# Reading an antibody interface with a Tn5 transposase domain

The target is a transposase Tn5 dimerisation domain-containing protein from Paenibacillus.

Target sequence: MYSIIAIEILSLTYLARETPDASCALFFKQEEWQVLHRIANRTTVVPDVSPTIHEAVACLAKLGGFLGRKSDGEPGVKVIWKGLRELRIVFENWHSI

Starting antibody Fv, numbered sequentially along each chain: VH: EVQLVQSGAEVKKPGESLKISCKGSGYTFTDYYIHWVRQAPGQRLEWMGSIDADDGETAYNQKFKDRFVFSLDTSVSTAYLQISSLKAEDTAVYYCARGVVSFMDYWGQGTTVTVSS VL: DIQMTQSPSSVSASVGDRVTITCSASQGIDYGLNWYQQKPGKAPKLLIYHDFTRQSGVPSRFSGSGSGTDFTLTISSLQPEDFATYYCQYRYDYTFTFGGGTKLEIK

Folding the sequences together gives this model.
């Protein structure tokens, strides 16, 4: 359930640079990436297929406070970790038992 | 269980200083922000600012950047709010809250501060 | 900056009623809207975060909805313990802003 949320952030950041088009399902279960997509995009509609690793990292960065301005470059490990932290709270609340 | 426990009520005179403590337990203190929120009697909640317990980085509401200082002692999982040169208008309840980027999920019980002659 | 207008400022309702509280932003917000409940003399309590997600332990009669600039908190069947003041809150840039609050009174 929380195995993907506990993943090493350096691995996720590295793979986002090296294989950005690979499926984020390598790191997230379906329910995890569906929730990430809904919260980051503020929608109740989920994609038919899993997002790419690049797309998932962009969603995490947004949750972590990354503004995405043209001058900001790429999100760093700290902002992605903050996004994972916010997503973790969502799942802790879902599984309150 | 996540808990935030604040120091007790303060009665002060104008010009004095005070330091409110906020001790977190039941979670990894350094993984979260601590936010400070003020509520004057009968008034709305007012966000004062935050401190990232990971690295001590602060963000202040512009209104509070002069006399209000946030700090940490991570060895005892405690955040502090220091208010200097107290004024009557500082009379309020001061809350700390654990938070992430966009919301605050657990709150302290509040510290009542009364500033009067 | 984004202005939040919360309405109504107060509402009276009976147990069992459906109650709707609204927050309107002056422009679209980037992060989700959050809702807090505050009972007299108590700290605020998170109810809803990221627009519609209930905090652990919050009864299912509470729901959040909205998009763009208009957001609602709905209590589907009011209970006596729901007497409180409700606040919306959002993040703009690095700052947090609360709405003005809605005092819910039981008739």
């Amino acid at each position: 359930m929380y195995s993907i949320i506990a993943i090493e952030i350096l691995s996720l950041t590295y793979l986002a640079r090296e294989t950005p088009d690979a499926s984020c399902a390598l790191f997230f279960k379906q329910e995890e990436w569906q929730v990430l997509h809904r919260i980051a995009n503020r929608t109740t509609v989920v994609p038919d297929v899993s997002p790419t690793i690049h797309e998932a990292v962009a969603c995490l960065a947004k949750l972590g406070g990354f503004l995405g301005r043209k001058s900001d470059g790429e999100p760093g490990v700290k902002v992605i970790w903050k996004g994972l932290r916010e997503l973790r709270i969502v799942f802790e609340n879902w599984h309150s038992i | 269980e996540v808990q935030l426990v604040q120091s007790g009520a303060e009665v002060k005179k104008p010009g004095e200083s005070l330091k409110i403590s906020c001790k977190g337990s039941g979670y990894t203190f350094t993984d979260y922000y601590i936010h400070w929120v003020r509520q004057a009697p009968g008034q709305r909640l007012e966000w004062m600012g935050s401190i990232d317990a990971d690295d001590g980085e602060t963000a202040y509401n512009q209104k509070f950047k002069d006399r209000f200082v946030f700090s940490l002692d991570t060895s005892v999982s405690t955040a502090y709010l220091q208010i200097s040169s107290l004024k009557a208008e500082d009379t309020a309840v001061y809350y700390c809250a654990r938070g992430v980027v966009s919301f605050m999920d657990y709150w302290g019980q509040g510290t009542t501060v009364t500033v009067s002659s | 900056d984004i202005q939040m207008t919360q309405s109504p400022s107060s509402v009276s309702a009976s147990v069992g009623d459906r109650v709707t509280i609204t927050c309107s932003a002056s422009q679209g917000i980037d992060y989700g809207l959050n809702w807090y409940q505050q009972k007299p003399g108590k700290a605020p309590k998170l109810l809803i975060y990221h627009d519609f997600t209930r905090q652990s332990g919050v009864p299912s009669r509470f729901s959040g909805s909205g998009s763009g600039t208009d957001f609602t908190l709905t209590i589907s069947s009011l209970q006596p313990e729901d007497f409180a003041t409700y606040y919306c809150q959002y993040r703009y840039d690095y700052t947090f802003t609360f709405g003005g609050g809605t005092k819910l009174e039981i008739k």

All structures and outcomes here are computed predictions, and none has been checked by experiment.

## Mutant 1

What happens when light-chain Tyr31Met replaces an aromatic ring in CDR-L1 with a flexible chain?

Result: The predicted effect is neutral, and the starting design remains the running best. The tyrosine only grazes the target, whereas methionine rests against target Lys62 and Leu63. Hydrogen bonds to Lys62 appear nearby, but light-chain His50 and Ser56 lose packing, so gains and losses may cancel.

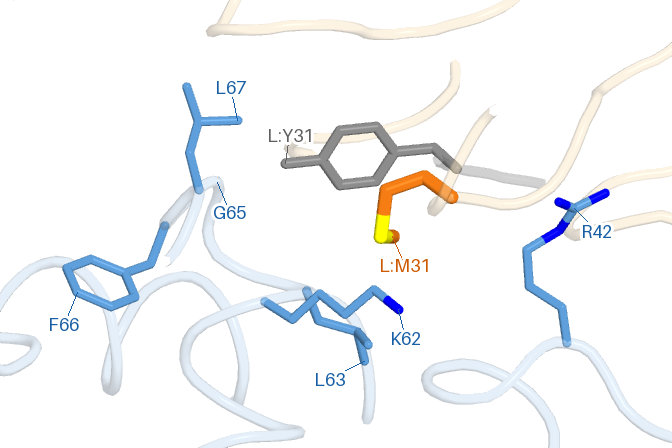
Light-chain Tyr31Met near target Lys62 and Leu63, with the old side chain gray, the new one orange and target residues blue. The close-ups each come from a single predicted structure, whose polar contacts are dashed; the text goes by what most predictions agree on, which may be fewer bonds.

## Mutant 2

How does the design respond to heavy-chain Tyr32Met + Arg98Tyr, in CDR-H1 and CDR-H3, together with light-chain Asp30Ala in CDR-L1?

Result: The combination is predicted to impair binding and is dropped. Heavy-chain Tyr32 originally lies against target Arg85 and Ile89, while the other two residues make only glancing contact. The mutant cannot be placed reliably on the target, so its contacts are unknown and no single substitution can be blamed.

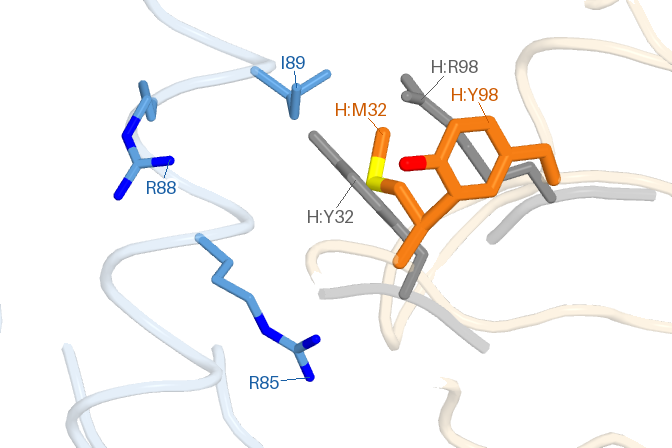
Heavy-chain Tyr32Met + Arg98Tyr with target Arg85, Arg88 and Ile89.

## Mutant 3

What does a negative charge do in CDR-L1, introduced by light-chain Gly32Asp?

Result: The modelled interface is about as good as before, and the running best stands. Glycine hardly reaches target Arg42, while aspartate forms a salt bridge with it. The new carboxylate also sits close to target Glu86, and that repulsion plausibly offsets the attraction.

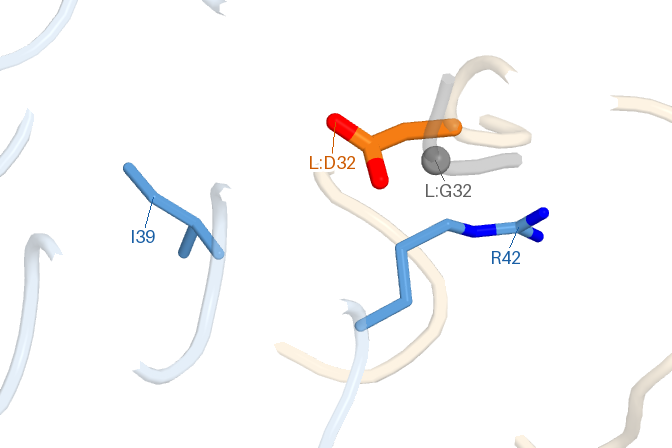
Light-chain Gly32Asp with target Ile39 and Arg42.

## Mutant 4

How does CDR-L1 take a proline, with light-chain Tyr31Pro?

Result: The predicted effect is positive, and this mutant becomes the running best. In place of the tyrosine's loose contacts, proline nestles against target Ala40 and Arg42. Elsewhere, the backbones of light-chain Arg54 and Ser56 gain hydrogen bonds to target Asn93. Proline restricts the backbone, so it may help by settling the loop as well as by packing.

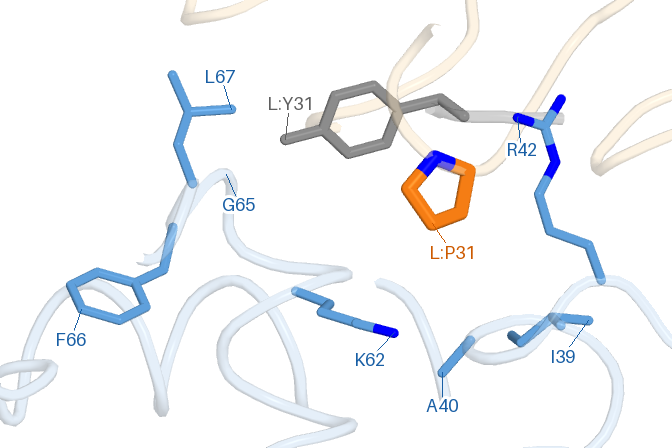
Light-chain Tyr31Pro with target Ala40, Arg42 and Lys62.

## Mutant 5

What follows when light-chain Asp51Ala removes a charge from CDR-L2?

Result: The modelled interface deteriorates, so the aspartate stays. It forms a salt bridge with target Arg42, whereas alanine makes no lasting contact. Light-chain Phe71 also loses its packing against that arginine, suggesting that the bridge holds Arg42 in place for other partners.

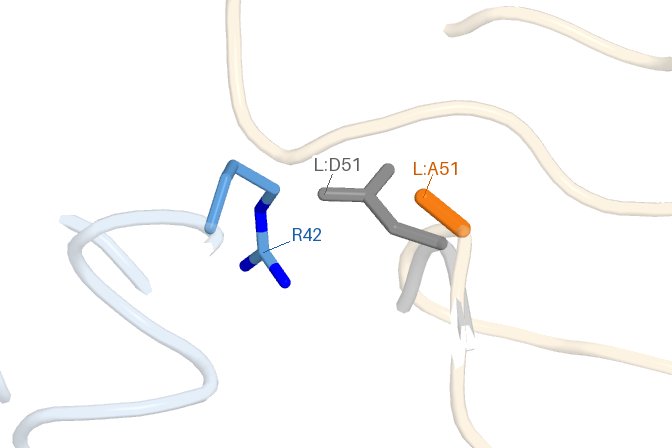
Light-chain Asp51Ala with target Arg42.

## Mutant 6

What comes of heavy-chain Asp52Gly + Phe103Leu, in CDR-H2 and CDR-H3, combined with light-chain Ile29Phe in CDR-L1?

Result: The predicted effect is negative, and none is kept. Glycine gives up the salt bridge to target Lys82. Leucine only brushes target Glu86 and Ile89, which the larger ring covers. Light-chain position 29 loses its packing and backbone hydrogen bond with target Arg42. Any of these losses could contribute.

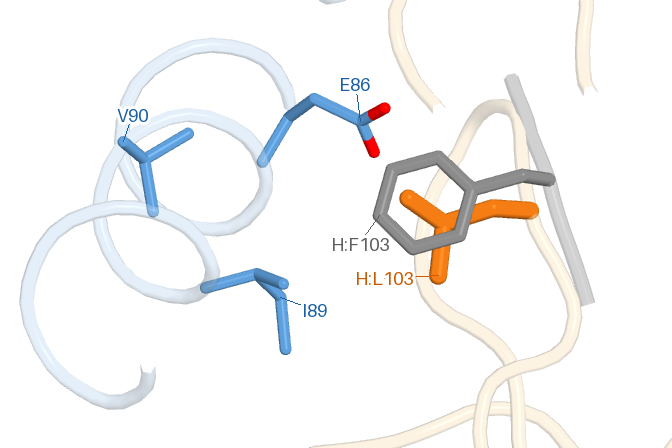
Heavy-chain Phe103Leu with target Glu86, Ile89 and Val90.

## Mutant 7

What difference does a hydroxyl make in CDR-L2, through light-chain Phe52Tyr?

Result: Predicted binding is essentially unchanged, and phenylalanine is retained. It lies against target Thr43 and Thr44, while tyrosine instead hydrogen-bonds to the Thr43 backbone. Trading packing for a polar contact looks like an even exchange on this loop.

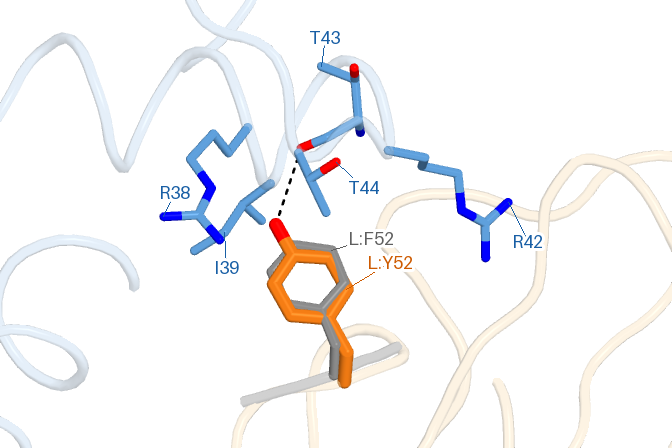
Light-chain Phe52Tyr with target Thr43 and Thr44.

## Mutant 8

What if light-chain Phe52Tyr is joined by heavy-chain Val100Phe + Val101Gln in CDR-H3?

Result: Together they are predicted to impair binding and are discarded. Heavy-chain Phe100 adds target Lys82 and Arg85 to the valine's contacts with Glu86 and Ile89. Heavy-chain Gln101 keeps target Gly64 and the backbone bond to Glu86 but loses Leu63 and Lys82. Light-chain Tyr52 bonds to the backbone of target Arg38 and Thr43, while light-chain hydrogen bonds to target Asn93 disappear. Since Phe52Tyr alone is neutral, the bulkier CDR-H3 pair is the likelier cause.

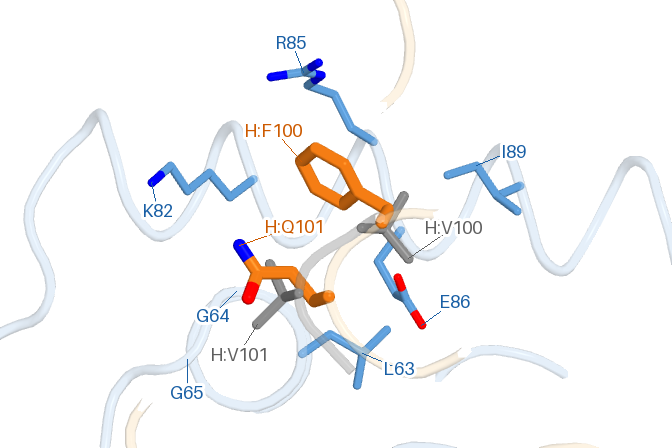
Heavy-chain Val100Phe + Val101Gln with target Leu63, Gly64, Lys82, Glu86 and Ile89.

## Mutant 9

How do heavy-chain Asp54Val + Asp55Trp in CDR-H2 fare alongside light-chain Phe52Glu in CDR-L2?

Result: The modelled interface deteriorates sharply, and the running best is unchanged. Heavy-chain Asp54 has no persistent partner, but the other substitutions remove a salt bridge to target Lys78 and a ring lying against target Thr43 and Thr44. No dependable arrangement of the complex emerges, leaving the cause unresolved.

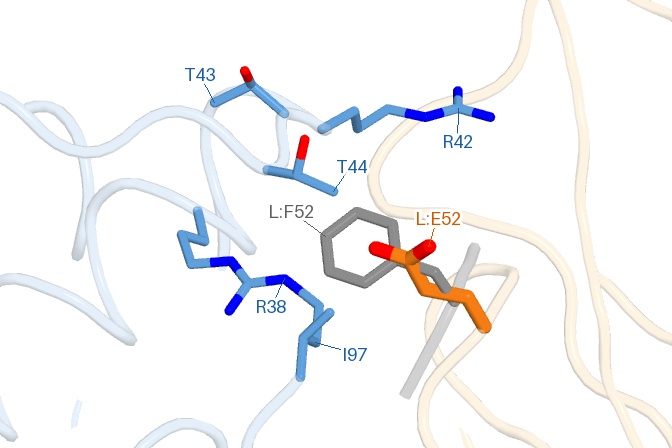
Light-chain Phe52Glu with target Arg42, Thr43 and Thr44.

## Mutant 10

What does a large aromatic residue do in CDR-L3, with light-chain Asp93Trp?

Result: The predicted effect is negative, so aspartate remains. Both side chains rest against target Leu67, and the larger one finds no new partner. The contacts do not explain the decline.

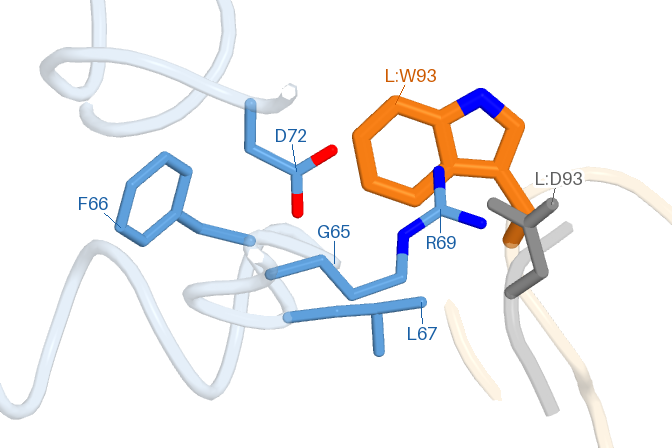
Light-chain Asp93Trp with target Leu67, Arg69 and Asp72.

## Mutant 11

What happens with light-chain Gly32Ser + Phe52His + Tyr94Phe, one substitution in each light-chain CDR?

Result: This set is predicted to impair binding and is not carried forward. Serine, like glycine, only skims target Arg42. Histidine loses the firm contact with target Thr43 and Thr44, while light-chain Phe94 settles against target Gly65, which tyrosine just grazes. The lost threonine packing is a plausible cause, though it is not isolated.

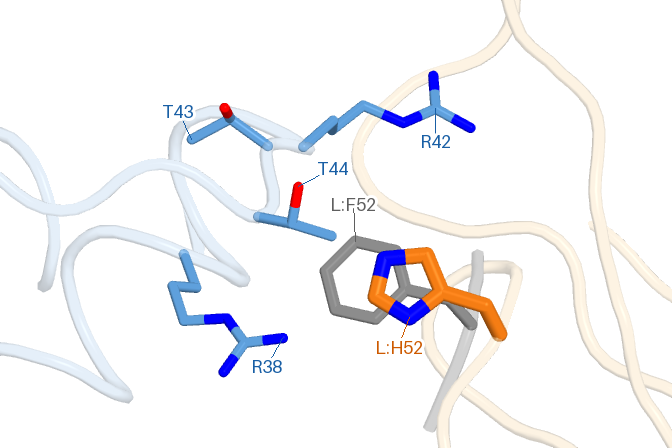
Light-chain Phe52His with target Arg38, Thr43 and Thr44.

## Mutant 12

What is the effect of shortening and neutralising a CDR-H2 side chain with heavy-chain Asp55Ser?

Result: The predicted effect is negligible, and the running best stands. The salt bridge to target Lys78 disappears, and serine forms nothing stable in its place. Heavy-chain Glu57, which also pairs with Lys78 in the starting design, may make this bridge dispensable.

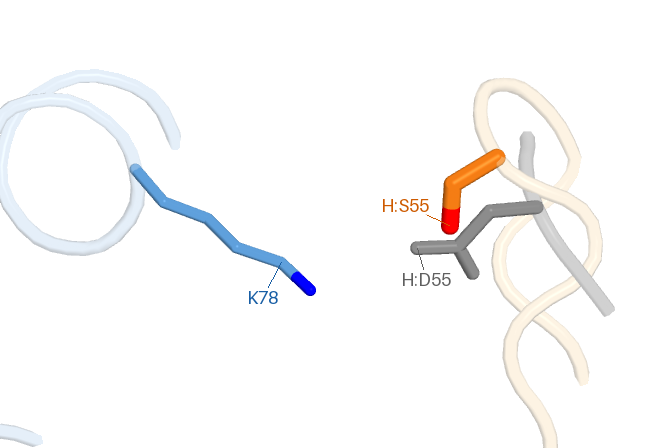
Heavy-chain Asp55Ser with target Lys78.

## Mutant 13

And what of a charge reversal in the same loop, heavy-chain Asp52Arg?

Result: It is predicted to impair binding severely and is rejected. Aspartate pairs with target Lys82, while the arginine mutant has no trustworthy placement on the target. A long, positive side chain facing target Lys78 and Lys82 probably brings both repulsion and crowding.

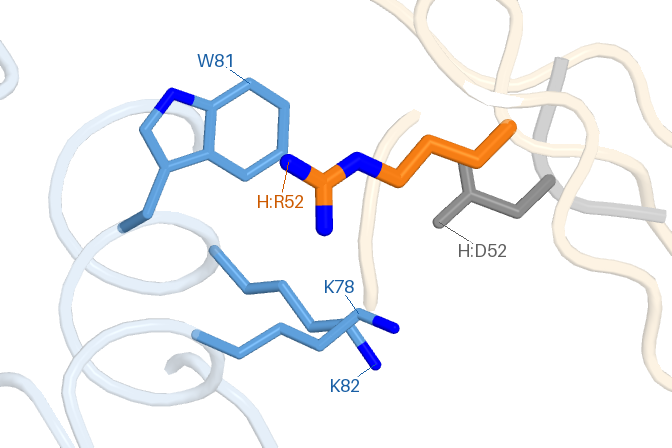
Heavy-chain Asp52Arg with target Lys78, Trp81 and Lys82.

## Mutant 14

How does an aromatic ring behave in CDR-H2, with heavy-chain Asp55Tyr?

Result: The modelled interface holds level, and aspartate is kept. Tyrosine replaces the salt bridge with packing against target Lys78, whose long hydrocarbon stem can accommodate a ring. Taken with the serine mutant, this suggests a tolerant position.

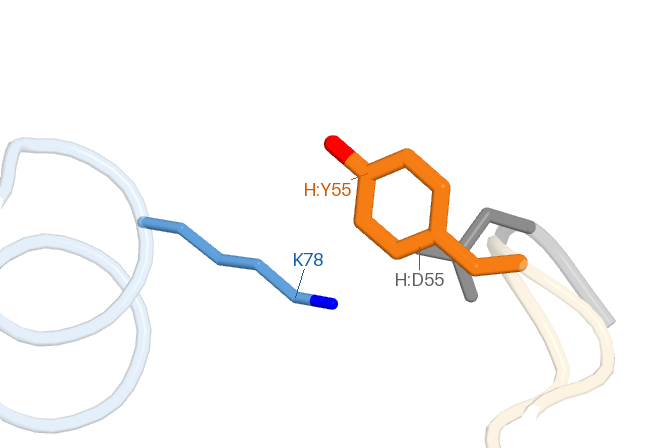
Heavy-chain Asp55Tyr with target Lys78.

## Mutant 15

What results from heavy-chain Tyr33Phe + Val101Thr, in CDR-H1 and CDR-H3, together with light-chain Pro31Thr in CDR-L1?

Result: The modelled interface improves, and all three enter the running best. Heavy-chain Phe33 loses the hydrogen bond to target Lys82 but lies against both Lys82 and Arg85. Heavy-chain Thr101, similar in shape to valine, keeps the backbone bond to target Glu86 and adds hydrogen bonds to Glu86 and the Leu63 backbone. Light-chain Thr31 touches the target more lightly than proline, and light-chain hydrogen bonds to target Asn93 are lost. The new CDR-H3 hydroxyl is an appealing explanation, but the credit cannot be divided.

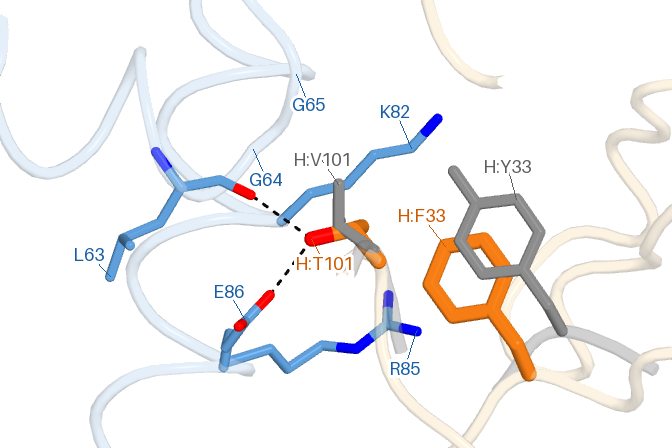
Heavy-chain Tyr33Phe + Val101Thr with target Leu63, Lys82, Arg85 and Glu86.

## Mutant 16

What does a small polar side chain do in CDR-L3, with light-chain Tyr94Asn?

Result: The substitution is predicted to improve binding and joins the running best. Tyrosine now leans on target Gly65, whereas asparagine only brushes Gly64 and Gly65. The contacts do not account for the gain, although less bulk may suit this glycine-containing loop.

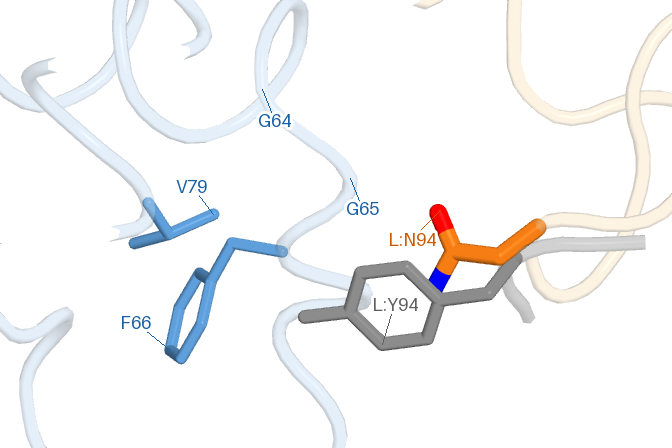
Light-chain Tyr94Asn with target Gly64 and Gly65.

## Mutant 17

What happens in the framework beside CDR-L2, with light-chain Tyr49Ile?

Result: The predicted effect is negative, and tyrosine is retained. It lies against target Val90 and Asn93 and hydrogen-bonds to the Val90 backbone. Isoleucine, shorter and without a hydroxyl, scarcely reaches Val90, and heavy-chain Asp105 loses contact with target Ile89. New contacts with target Arg42 and Gly65 apparently do not compensate.

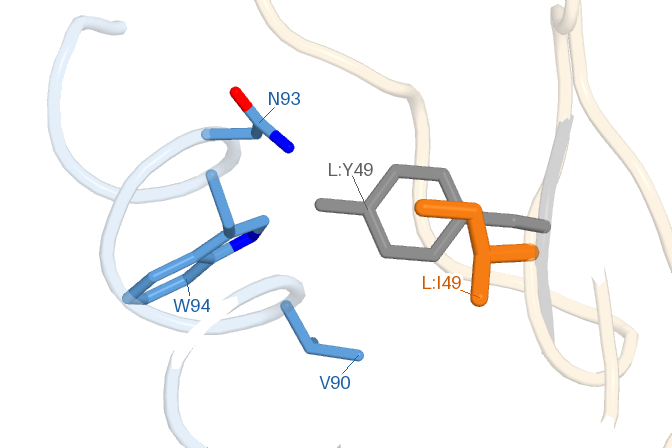
Light-chain Tyr49Ile with target Val90, Asn93 and Trp94.

## The final design

The overall best is mutant 16, which differs from the start by heavy-chain Tyr33Phe + Val101Thr and light-chain Tyr31Thr + Tyr94Asn. Its interface is confidently modelled, and its predicted binding is far better than the starting design's.

Final sequences: VH: EVQLVQSGAEVKKPGESLKISCKGSGYTFTDYFIHWVRQAPGQRLEWMGSIDADDGETAYNQKFKDRFVFSLDTSVSTAYLQISSLKAEDTAVYYCARGVTSFMDYWGQGTTVTVSS VL: DIQMTQSPSSVSASVGDRVTITCSASQGIDTGLNWYQQKPGKAPKLLIYHDFTRQSGVPSRFSGSGSGTDFTLTISSLQPEDFATYYCQYRYDNTFTFGGGTKLEIK

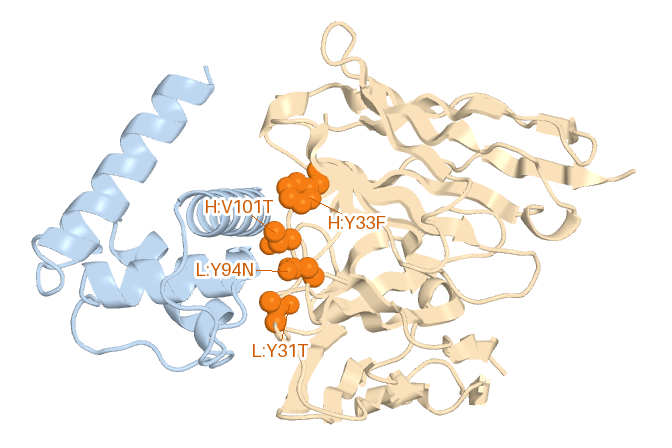
The whole final complex, with the target pale blue, the antibody pale orange and the side chains that differ from the start as orange spheres.

## What does this target want from a binder?

Along the target helix bearing Glu86, Ile89, Val90 and Asn93, the predictions favor hydrophobic cover combined with well-placed hydrogen bonds. Heavy-chain Val100 and Phe103 supply cover, while heavy-chain Thr101 and light-chain His50 bond to target Glu86. Light-chain Tyr49 provides both, and replacing it alone with isoleucine is unfavorable.

Facing the target's basic residues, the predictions favor acids. Light-chain Asp51 pairs with target Arg42, and heavy-chain Asp52 pairs with target Lys82 or, in the final model, Arg85. Heavy-chain Asp31 and Glu57 add further salt bridges, though neither is varied here. Heavy-chain position 55 is more forgiving, accepting serine or tyrosine.

On the target's loops, the predictions favor phenylalanine or tyrosine at light-chain position 52, beside target Thr43 and Thr44, and asparagine over tyrosine at light-chain position 94, beside target Gly65. Light-chain position 31 does not need its original aromatic ring.

The predictions argue against arginine at heavy-chain position 52, removal of the light-chain Asp51 carboxylate and tryptophan at light-chain position 93. More tentatively, they discourage enlarging heavy-chain positions 100 and 101 together. An added salt bridge brings no predicted gain at light-chain position 32, where the acid also approaches target Glu86.